The target is an S26 family signal peptidase from Actinomycetota, or possibly one domain of it. Its binding site lies mostly on strands and mixes hydrophobic side chains with lysines and arginines.

Target sequence: MRRMHFKAVELRGDSMAPTYNEGDWLLFIGLPANVKSLLGKVILIQRASGAGSDFLQIKRAIRIDGANIWVEGDNKESSTDSRSWGAISSDEIIGKLLFRYRKGPRR

Starting antibody Fv: VH: EVQLVQSGAEVKKPGESLKISCKGSGYDFTKGFIGWVRQMPGKGLEWMGMIHPGDGDTYYSEKFKVQVTISADKSISTAYLQWSSLKASDTAMYYCARILIAAPEQPDYWGQGTLVTVSS VL: DIVMTQTPLSLSVTPGQPASISCRSSQSLLDDNGKNKLHWYLQKPGQSPQLLIYEASNRASGVPDRFSGSGSGTDFTLKISRVEAEDVGVYYCMQVLTTDLTFGQGTKVEIK

Here is the predicted structure of the unmutated complex.
């Protein structure tokens, strides 16, 4: 089976606000082979301590050094990211954002 | 209104190069994919591959991966399908399409088709 | 590669009678959100394909309610409750689960 699946994800939480907001539906493509192409892109990650789809997170790839990717949420004050964890492994990347296809309700 | 308008019919000889185009309008060209579909005379539809114009990434069908080049110029909302050396077996109708992947808010649109005839 | 197999490949129908077309995939088309990533298209003679049914069972905008889709996982069916002259053409299923999209072989529908 090809690993290049489309993945539709509903955003939870505020870590990418105001770029992407809670309730938005985002379309990702599964892991591409070339990690360097992710620089500046929004990526879907699953940290090693997470389990299943309940622990998927969406962050921006800020720096890439080999297999080490520094990620941050666009909402710096509301994001727990590489500023706390250090760089993540490329193995923790699930996919790359293509676009938002549906806006969630706004409060 | 969303439209995909393809370049006109082509008559070519084997060994010649060709680049055909698909111009999108009425929507944000950087949101979504433009795919290419081949239909040989009297045959069914075959997916060739697609491009995401927003980032320039391409996704080829394995059958077509080394046979064609798919590209886009987002500044003029245009996608391209290109051969470096045509074969008679490339004679076909070629469609470009924006395919619904995840949301009905981004429905399908298909170009009118470009007939390519390759004969000596 | 996901193989899409349609049956029958040809169908001749008396106007007003129902038609049924089957599509089977070589692997499940359910995505992580429980959606069946299978579309149905009609290509009328001399025309580009047009979307009829998306995600197995949803009619696209403007598609008459005589068209319906059903099925899940690997087995899918398109039904036309009463075939009209304008329904002539070739019907295709297509999977959109993976980036290597694939069509079925097509089912030609003709009027008797």
């Amino acid at each position: 089976m090809r690993r290049m699946h489309f993945k539709a994800v509903e955003l939870r939480g505020d870590s990418m606000a105001p770029t992407y907001n809670e309730g938005d539906w985002l379309l990702f493509i599964g892991l591409p082979a070339n990690v360097k192409s992710l620089l500046g892109k929004v990526i879907l990650i699953q940290r090693a301590s997470g389990a299943g789809s309940d622990f998927l997170q969406i962050k921006r790839a800020i720096r890439i050094d080999g297999a080490n990717i520094w990620v941050e949420g666009d909402n710096k004050e509301s994001s727990t990211d590489s500023r706390s964890w250090g760089a993540i492994s490329s193995d923790e990347i699930i996919g790359k954002l293509l676009f938002r296809y549906r806006k969630g309700p706004r409060r | 209104e969303v439209q995909l308008v393809q370049s006109g019919a082509e008559v070519k000889k084997p060994g010649e190069s060709l680049k055909i185009s698909c111009k999108g309008s009425g929507y944000d060209f950087t949101k979504g994919f433009i795919g290419w579909v081949r239909q040989m005379p009297g045959k069914g539809l075959e997916w060739m591959g697609m491009i995401h114009p927003g980032d320039g990434d391409t996704y080829y069908s394995e059958k077509f991966k080394v046979q064609v080049t798919i590209s886009a110029d987002k500044s003029i909302s245009t996608a391209y399908l290109q051969w470096s050396s045509l074969k008679a077996s490339d004679t076909a109708m070629y469609y470009c399409a924006r395919i619904l992947i995840a949301a009905p808010e981004q429905p399908d649109y298909w170009g009118q088709g470009t007939l390519v005839t390759v004969s000596s | 590669d996901i193989v899409m197999t349609q049956t029958p490949l040809s169908l001749s129908v008396t106007p007003g009678q129902p038609a049924s077309i089957s599509c089977r995939s070589s692997q499940s088309l359910l995505d992580d959100n429980g959606k069946n990533k299978l579309h149905w298209y009609l290509q009328k003679p001399g025309q580009s394909p047009q979307l009829l049914i998306y995600e197995a069972s949803n009619r696209a905008s403007g598609v008459p309610d005589r068209f319906s889709g059903s099925g899940s996982g690997t087995d899918f069916t398109l039904k036309i409750s009463r075939v009209e002259a304008e329904d002539v053409g070739v019907y295709y299923c297509m999977q959109v689960l993976t980036t290597d999209l694939t069509f079925g072989q097509g089912t030609k529908v003709e009027i008797k």

Binder residues are marked HC (heavy chain) or LC (light chain) and numbered sequentially along each chain; unmarked residues belong to the target. The site takes in R3 to A8, L27, I29, K41, K96 and L98 to R102.

Every structure and binding outcome here comes from computation, not experiment. Each round mutates the baseline, meaning the best design so far.

## Round 1: CDR-H2 and CDR-L3

Q: Does HC H52→N + LC T98→V + LC T99→V gain or lose predicted affinity compared with the starting design?

A: It gains predicted affinity and becomes the baseline. HC N52 keeps the histidine's hydrogen bond to the L98 backbone but gives up its packing against L98 and F99. LC V98 still touches H5. LC V99 loses one hydrogen bond to M4 while keeping their backbone pairing and its contacts with M4, F6 and I29.

Elsewhere, HC D57 gains a salt bridge to K41, HC Y59 hydrogen-bonds to K96, and HC K31 leaves F99. Valine may suit the hydrophobic patch better than threonine, but no single mutation can be credited.

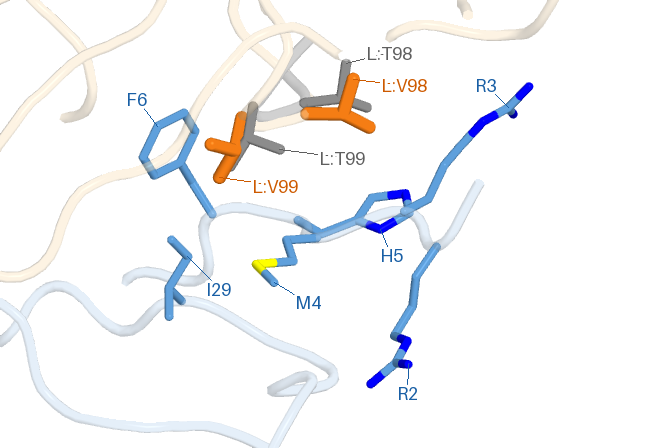
LC T98→V + LC T99→V beside target M4, H5, F6 and I29, with old side chains gray, new ones orange and target residues blue. Dashes in these pictures mark polar contacts in a single prediction; only those that persist from model to model count as bonds in the text.

## Round 2: CDR-H2

Q: Plainly, does HC D55→Y help or harm predicted binding?

A: It harms predicted binding, so the baseline stays. The aspartate forms salt bridges with K41 and K96, whereas tyrosine only grazes target Y20, K41, L97 and L98. Such light contact probably cannot replace a negative charge beside two lysines.

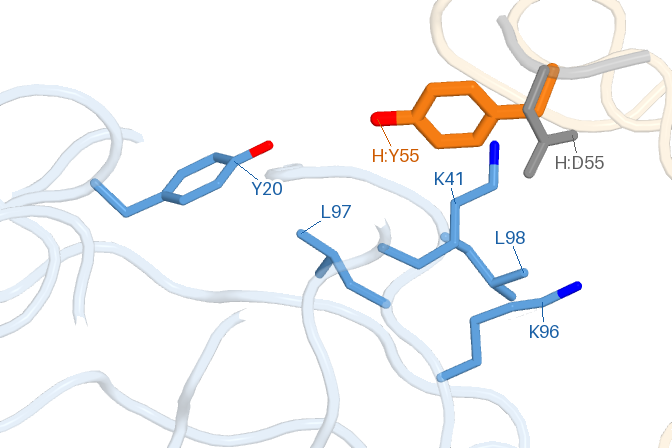
HC D55→Y with target Y20, K41, K96, L97 and L98.

## Round 3: CDR-L3

Q: Would LC D100→P be expected to bind more weakly than the baseline, or more strongly?

A: More strongly, by prediction, and the proline is carried forward. Neither residue makes lasting contact with the target. Nearby, LC V98 gains M4 and LC L101 gains F6, while LC V99 loses I29. The benefit is presumably indirect, perhaps because proline restricts the loop to a suitable shape.

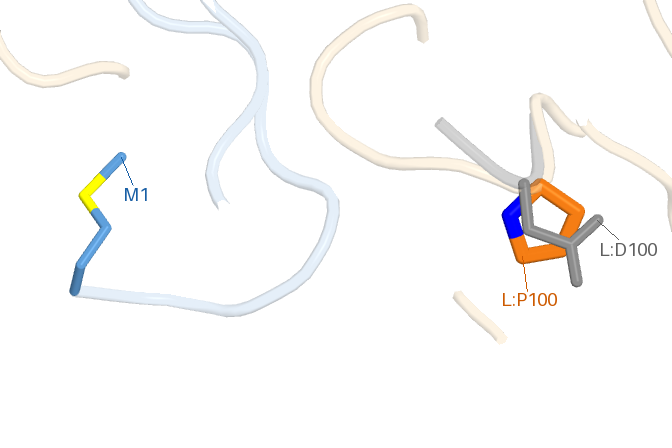
LC D100→P with target M1.

## Round 4: CDR-H3

Q: Is HC Q106→M harmful or helpful?

A: Very harmful in the model, and it is discarded. Glutamine rests against F99 and Y101, but methionine finds no stable contact. The salt bridges from HC D57 to K41 and HC E105 to R102 also disappear, as does the contact of LC L97 with H5. The polar amide may help seat the loop, with effects across the interface.

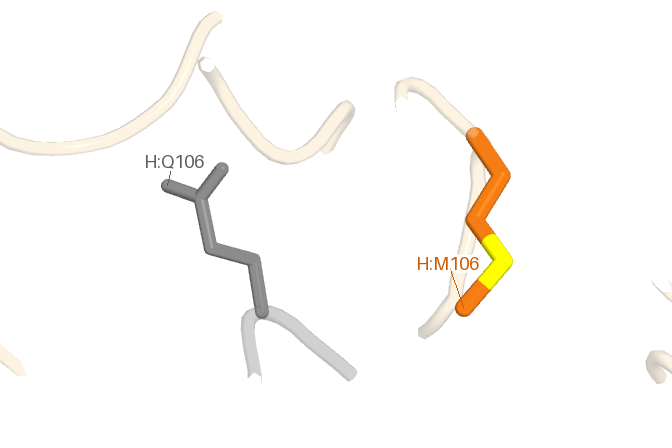
HC Q106→M, with the old binder laid onto the new pose and no target residue near enough to draw.

## Round 5: CDR-H2

Q: Does HC Y59→E strengthen the binder's modelled hold?

A: No, predicted binding weakens, and tyrosine stays. It lies against M4 and I29 and hydrogen-bonds to K96. Glutamate trades all this for a salt bridge to R2, and other contacts go too, including the bond from HC N52 to L98. One new charge pair seems a poor exchange.

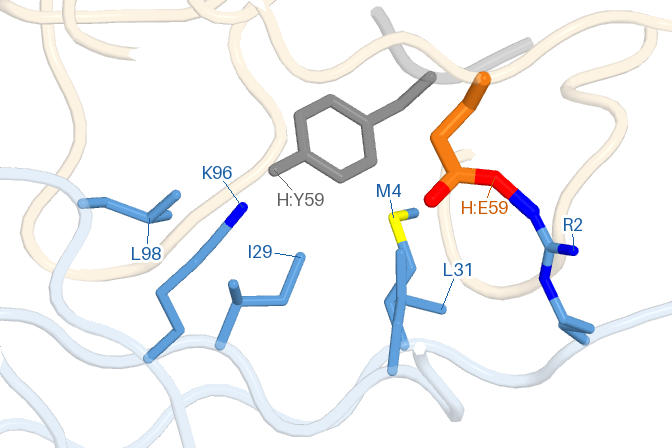
HC Y59→E with target R2, M4, I29 and K96.

## Round 6: CDR-H2 and CDR-L3

Q: Does HC D57→Y + HC Y59→M + LC L97→M gain or lose computed affinity?

A: It loses a great deal of computed affinity, and none of the three is kept. HC Y57 touches L31, K96 and L98 in place of salt bridges to K41 and K96. HC M59 retains M4 and I29 but lacks the hydrogen bond to K96. LC M97 keeps the backbone pairing with F6 and loses H5. Removing the lysines' polar partners is a plausible cause, though the mutations are not separated.

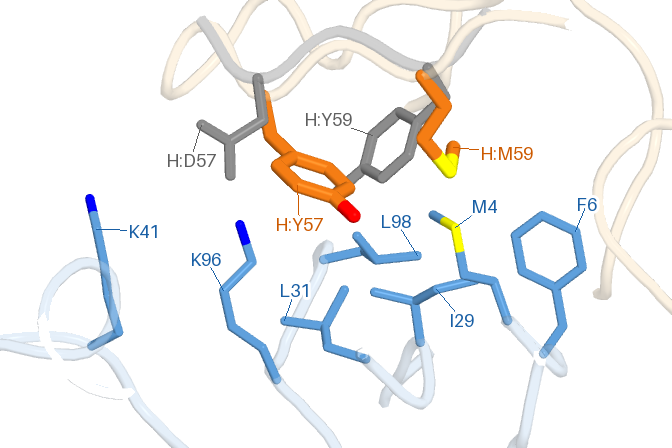
HC D57→Y + HC Y59→M with target M4, I29, L31, K41, K96 and L98.

## Round 7: CDR-H2

Q: Would HC N52→D make predicted binding weaker or stronger?

A: Probably neither; the predictions are roughly equal, so asparagine stays. Its hydrogen bond to the L98 backbone gives way to a salt bridge with K96. HC D55 and HC D57 already pair with that lysine, so a third acid may add little.

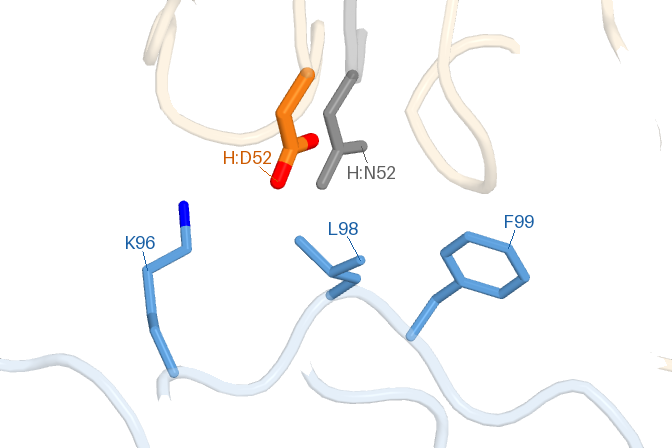
HC N52→D with target K96, L98 and F99.

## Round 8: CDR-L3

Q: Is LC L97→Q harmful or helpful?

A: Neither, apparently, in the model, and the baseline stands. Both residues touch H5 and form a backbone hydrogen bond with F6. That bond needs no particular side chain, which may explain the tolerance.

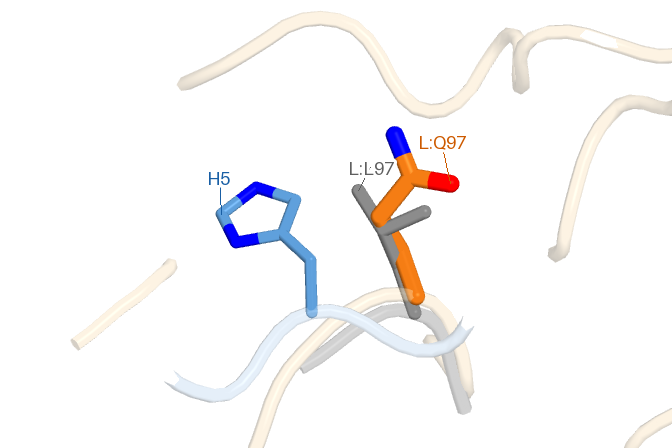
LC L97→Q with target H5.

## Round 9: CDR-H1

Q: Does HC F33→L strengthen the binder's modelled hold?

A: Yes, predicted binding strengthens, and leucine joins the baseline. It meets F6, L98 and F99 just as phenylalanine does, while LC L101 loses contact with F6. The smaller side chain may fit this hydrophobic cluster more comfortably, but the contacts alone do not explain the gain.

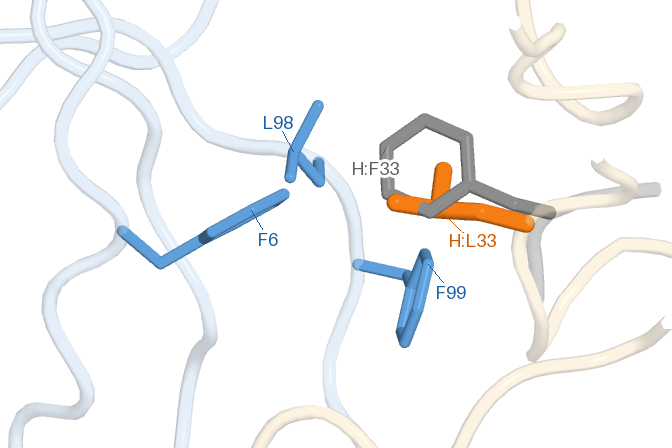
HC F33→L with target F6, L98 and F99.

## Round 10: CDR-H2

Q: Does HC Y59→I gain or lose predicted affinity?

A: It loses predicted affinity and is dropped. In this baseline, tyrosine touches M4, I29 and L98 and hydrogen-bonds to K96. Isoleucine keeps only M4 and I29, and HC D57 loses its bridge to K41. Hydrophobicity alone appears insufficient here.

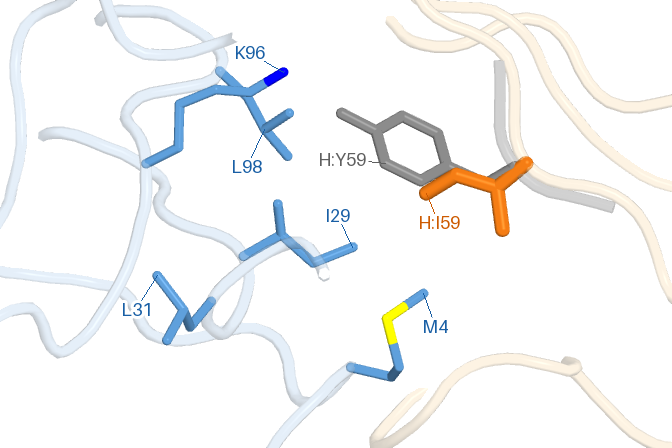
HC Y59→I with target M4, I29, K96 and L98.

## Round 11: CDR-H2 and CDR-H3

Q: Does HC Y59→H + HC I101→L + HC A103→S help or harm computed binding?

A: It harms computed binding, leaving the baseline unchanged. HC H59 holds M4 and I29 but misses L98 and K96. HC L101 preserves the contacts with F6 and L27, while HC S103 loses the alanine's contact with Y101. HC Q106 switches from hydrogen bonding to packing against Y101, and the bridge from HC D57 to K41 breaks. The loss cannot be assigned to one mutation.

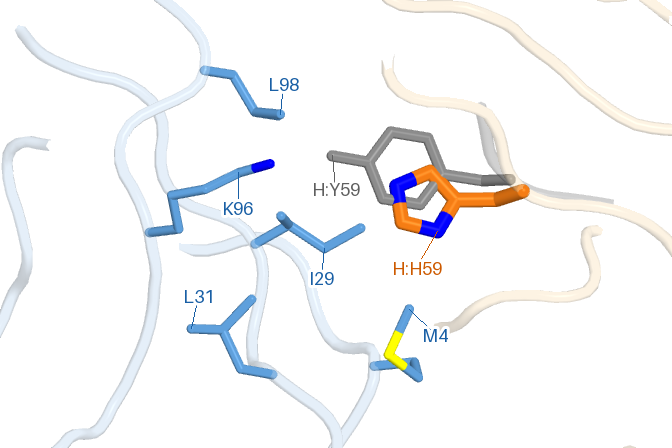
HC Y59→H with target M4, I29, K96 and L98.

## Round 12: CDR-H3

Q: Would HC P104→Q be expected to bind more weakly or more strongly?

A: Probably neither; predicted binding is similar, and proline stays. Proline only brushes R102, whereas glutamine settles against Y101. However, HC A103 loses its contact with Y101, HC Q106 its hydrogen bond there, and HC E105 its bridge to R102. The gain and losses may cancel.

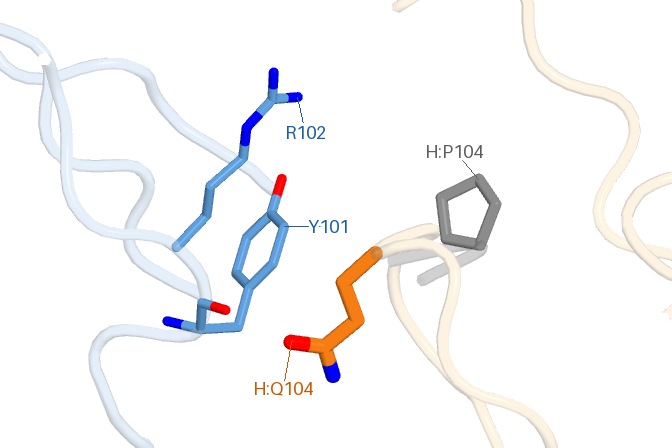
HC P104→Q with target Y101 and R102.

## Round 13: CDR-H1

Q: Is HC T30→L harmful or helpful?

A: Apparently neither, by prediction, so threonine remains. Both side chains just skim F99, and HC Y59 loses contact with M4 at no evident cost. The position seems too peripheral for extra hydrophobic bulk to matter.

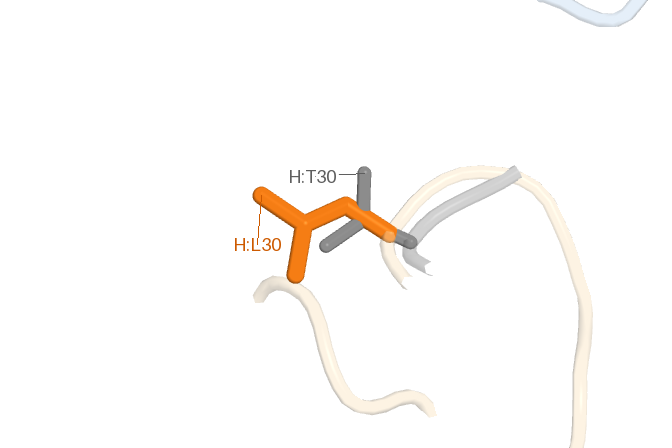
HC T30→L, with no target residue near enough to draw.

## Round 14: CDR-H2

Q: Does HC Y59→L strengthen the binder's modelled hold?

A: No, predicted binding gets weaker, and the mutation is dropped. Leucine retains I29 but loses M4, L98 and the hydrogen bond to K96. HC Q106 also loses its bond to Y101. Like isoleucine, leucine probably lacks the necessary reach and polar tip.

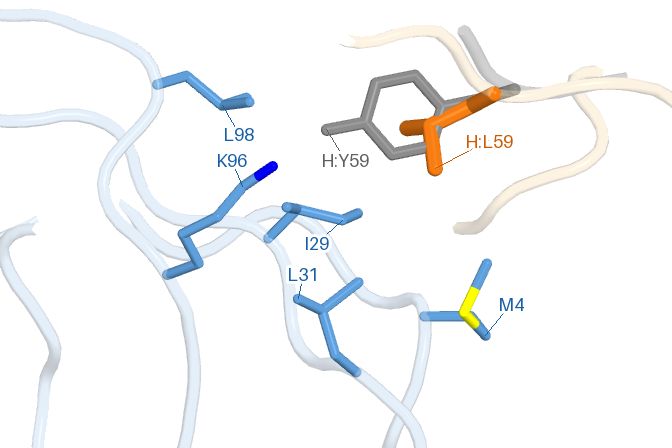
HC Y59→L with target M4, I29, K96 and L98.

## Round 15: CDR-H2

Q: Does HC Y59→R gain or lose computed affinity?

A: Neither; computed affinity is about conserved, and tyrosine stays. Arginine gives up L98 and K96 but lies against M4 and I29 and hydrogen-bonds to the G30 backbone. HC N52 gains packing with L98 and HC D57 with K96, while both salt bridges to K41 and the bond from HC Q106 to Y101 disappear.

Of the replacements tried here, only arginine combines contact with M4 and I29 with a hydrogen bond, which may be why it matches tyrosine.

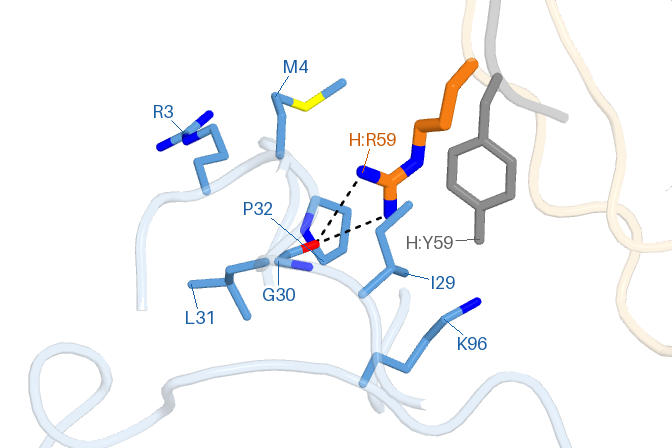
HC Y59→R with target M4, I29, G30 and K96.

## Round 16: CDR-H1

Q: Does HC K31→Q help or harm predicted binding?

A: Neither, really; the prediction hardly moves, and lysine stays. Both residues make only glancing contact with F99 and R100, probably too little for removing the positive charge to matter.

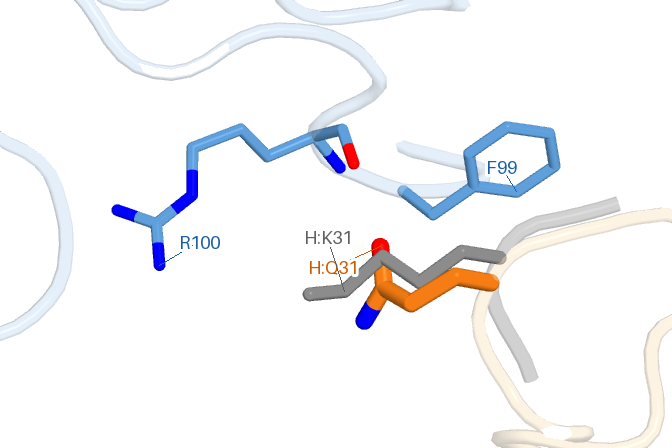
HC K31→Q with target F99 and R100.

## The resulting design

The best design carries HC F33→L + HC H52→N + LC T98→V + LC T99→V + LC D100→P. It is predicted to bind far better than the start, and its interface is modelled with confidence.

Final sequence: VH: EVQLVQSGAEVKKPGESLKISCKGSGYDFTKGLIGWVRQMPGKGLEWMGMINPGDGDTYYSEKFKVQVTISADKSISTAYLQWSSLKASDTAMYYCARILIAAPEQPDYWGQGTLVTVSS VL: DIVMTQTPLSLSVTPGQPASISCRSSQSLLDDNGKNKLHWYLQKPGQSPQLLIYEASNRASGVPDRFSGSGSGTDFTLKISRVEAEDVGVYYCMQVLVVPLTFGQGTKVEIK

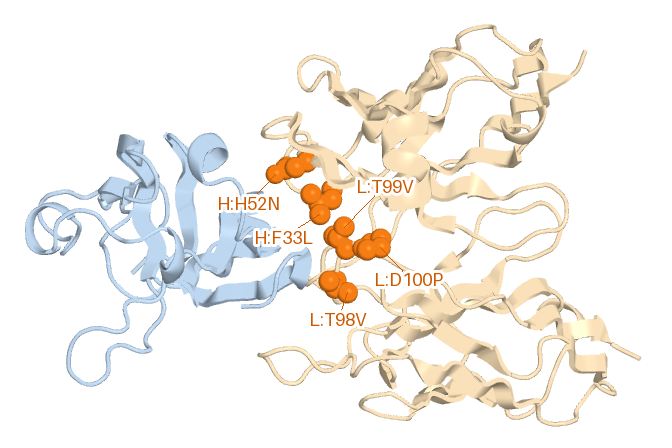
The whole final complex, with the target pale blue, the binder pale orange and side chains that differ from the start as orange spheres.

The predictions favor a hydrophobic center around target F6, supplied by HC L33, HC M50, HC I101 and LC V99, with leucine preferred over phenylalanine at HC 33. LC L97 and LC V99 pair with the backbone of F6 and M4, and proline beats aspartate at neighboring LC 100.

Around that center, they favor acids facing positive charges: HC D55 and HC D57 toward K41 and K96. HC E105 and LC D32 similarly meet R102 and K7, though neither is tested by mutation. HC 59 does best with a long side chain that both packs and hydrogen-bonds, as tyrosine and arginine do. Beside Y101, the favored design keeps HC A102, HC A103 and the polar HC Q106.

The predictions argue against tyrosine in place of the CDR-H2 acids, most directly at HC 55, against glutamate or shorter aliphatic residues at HC 59, and especially against methionine at HC 106.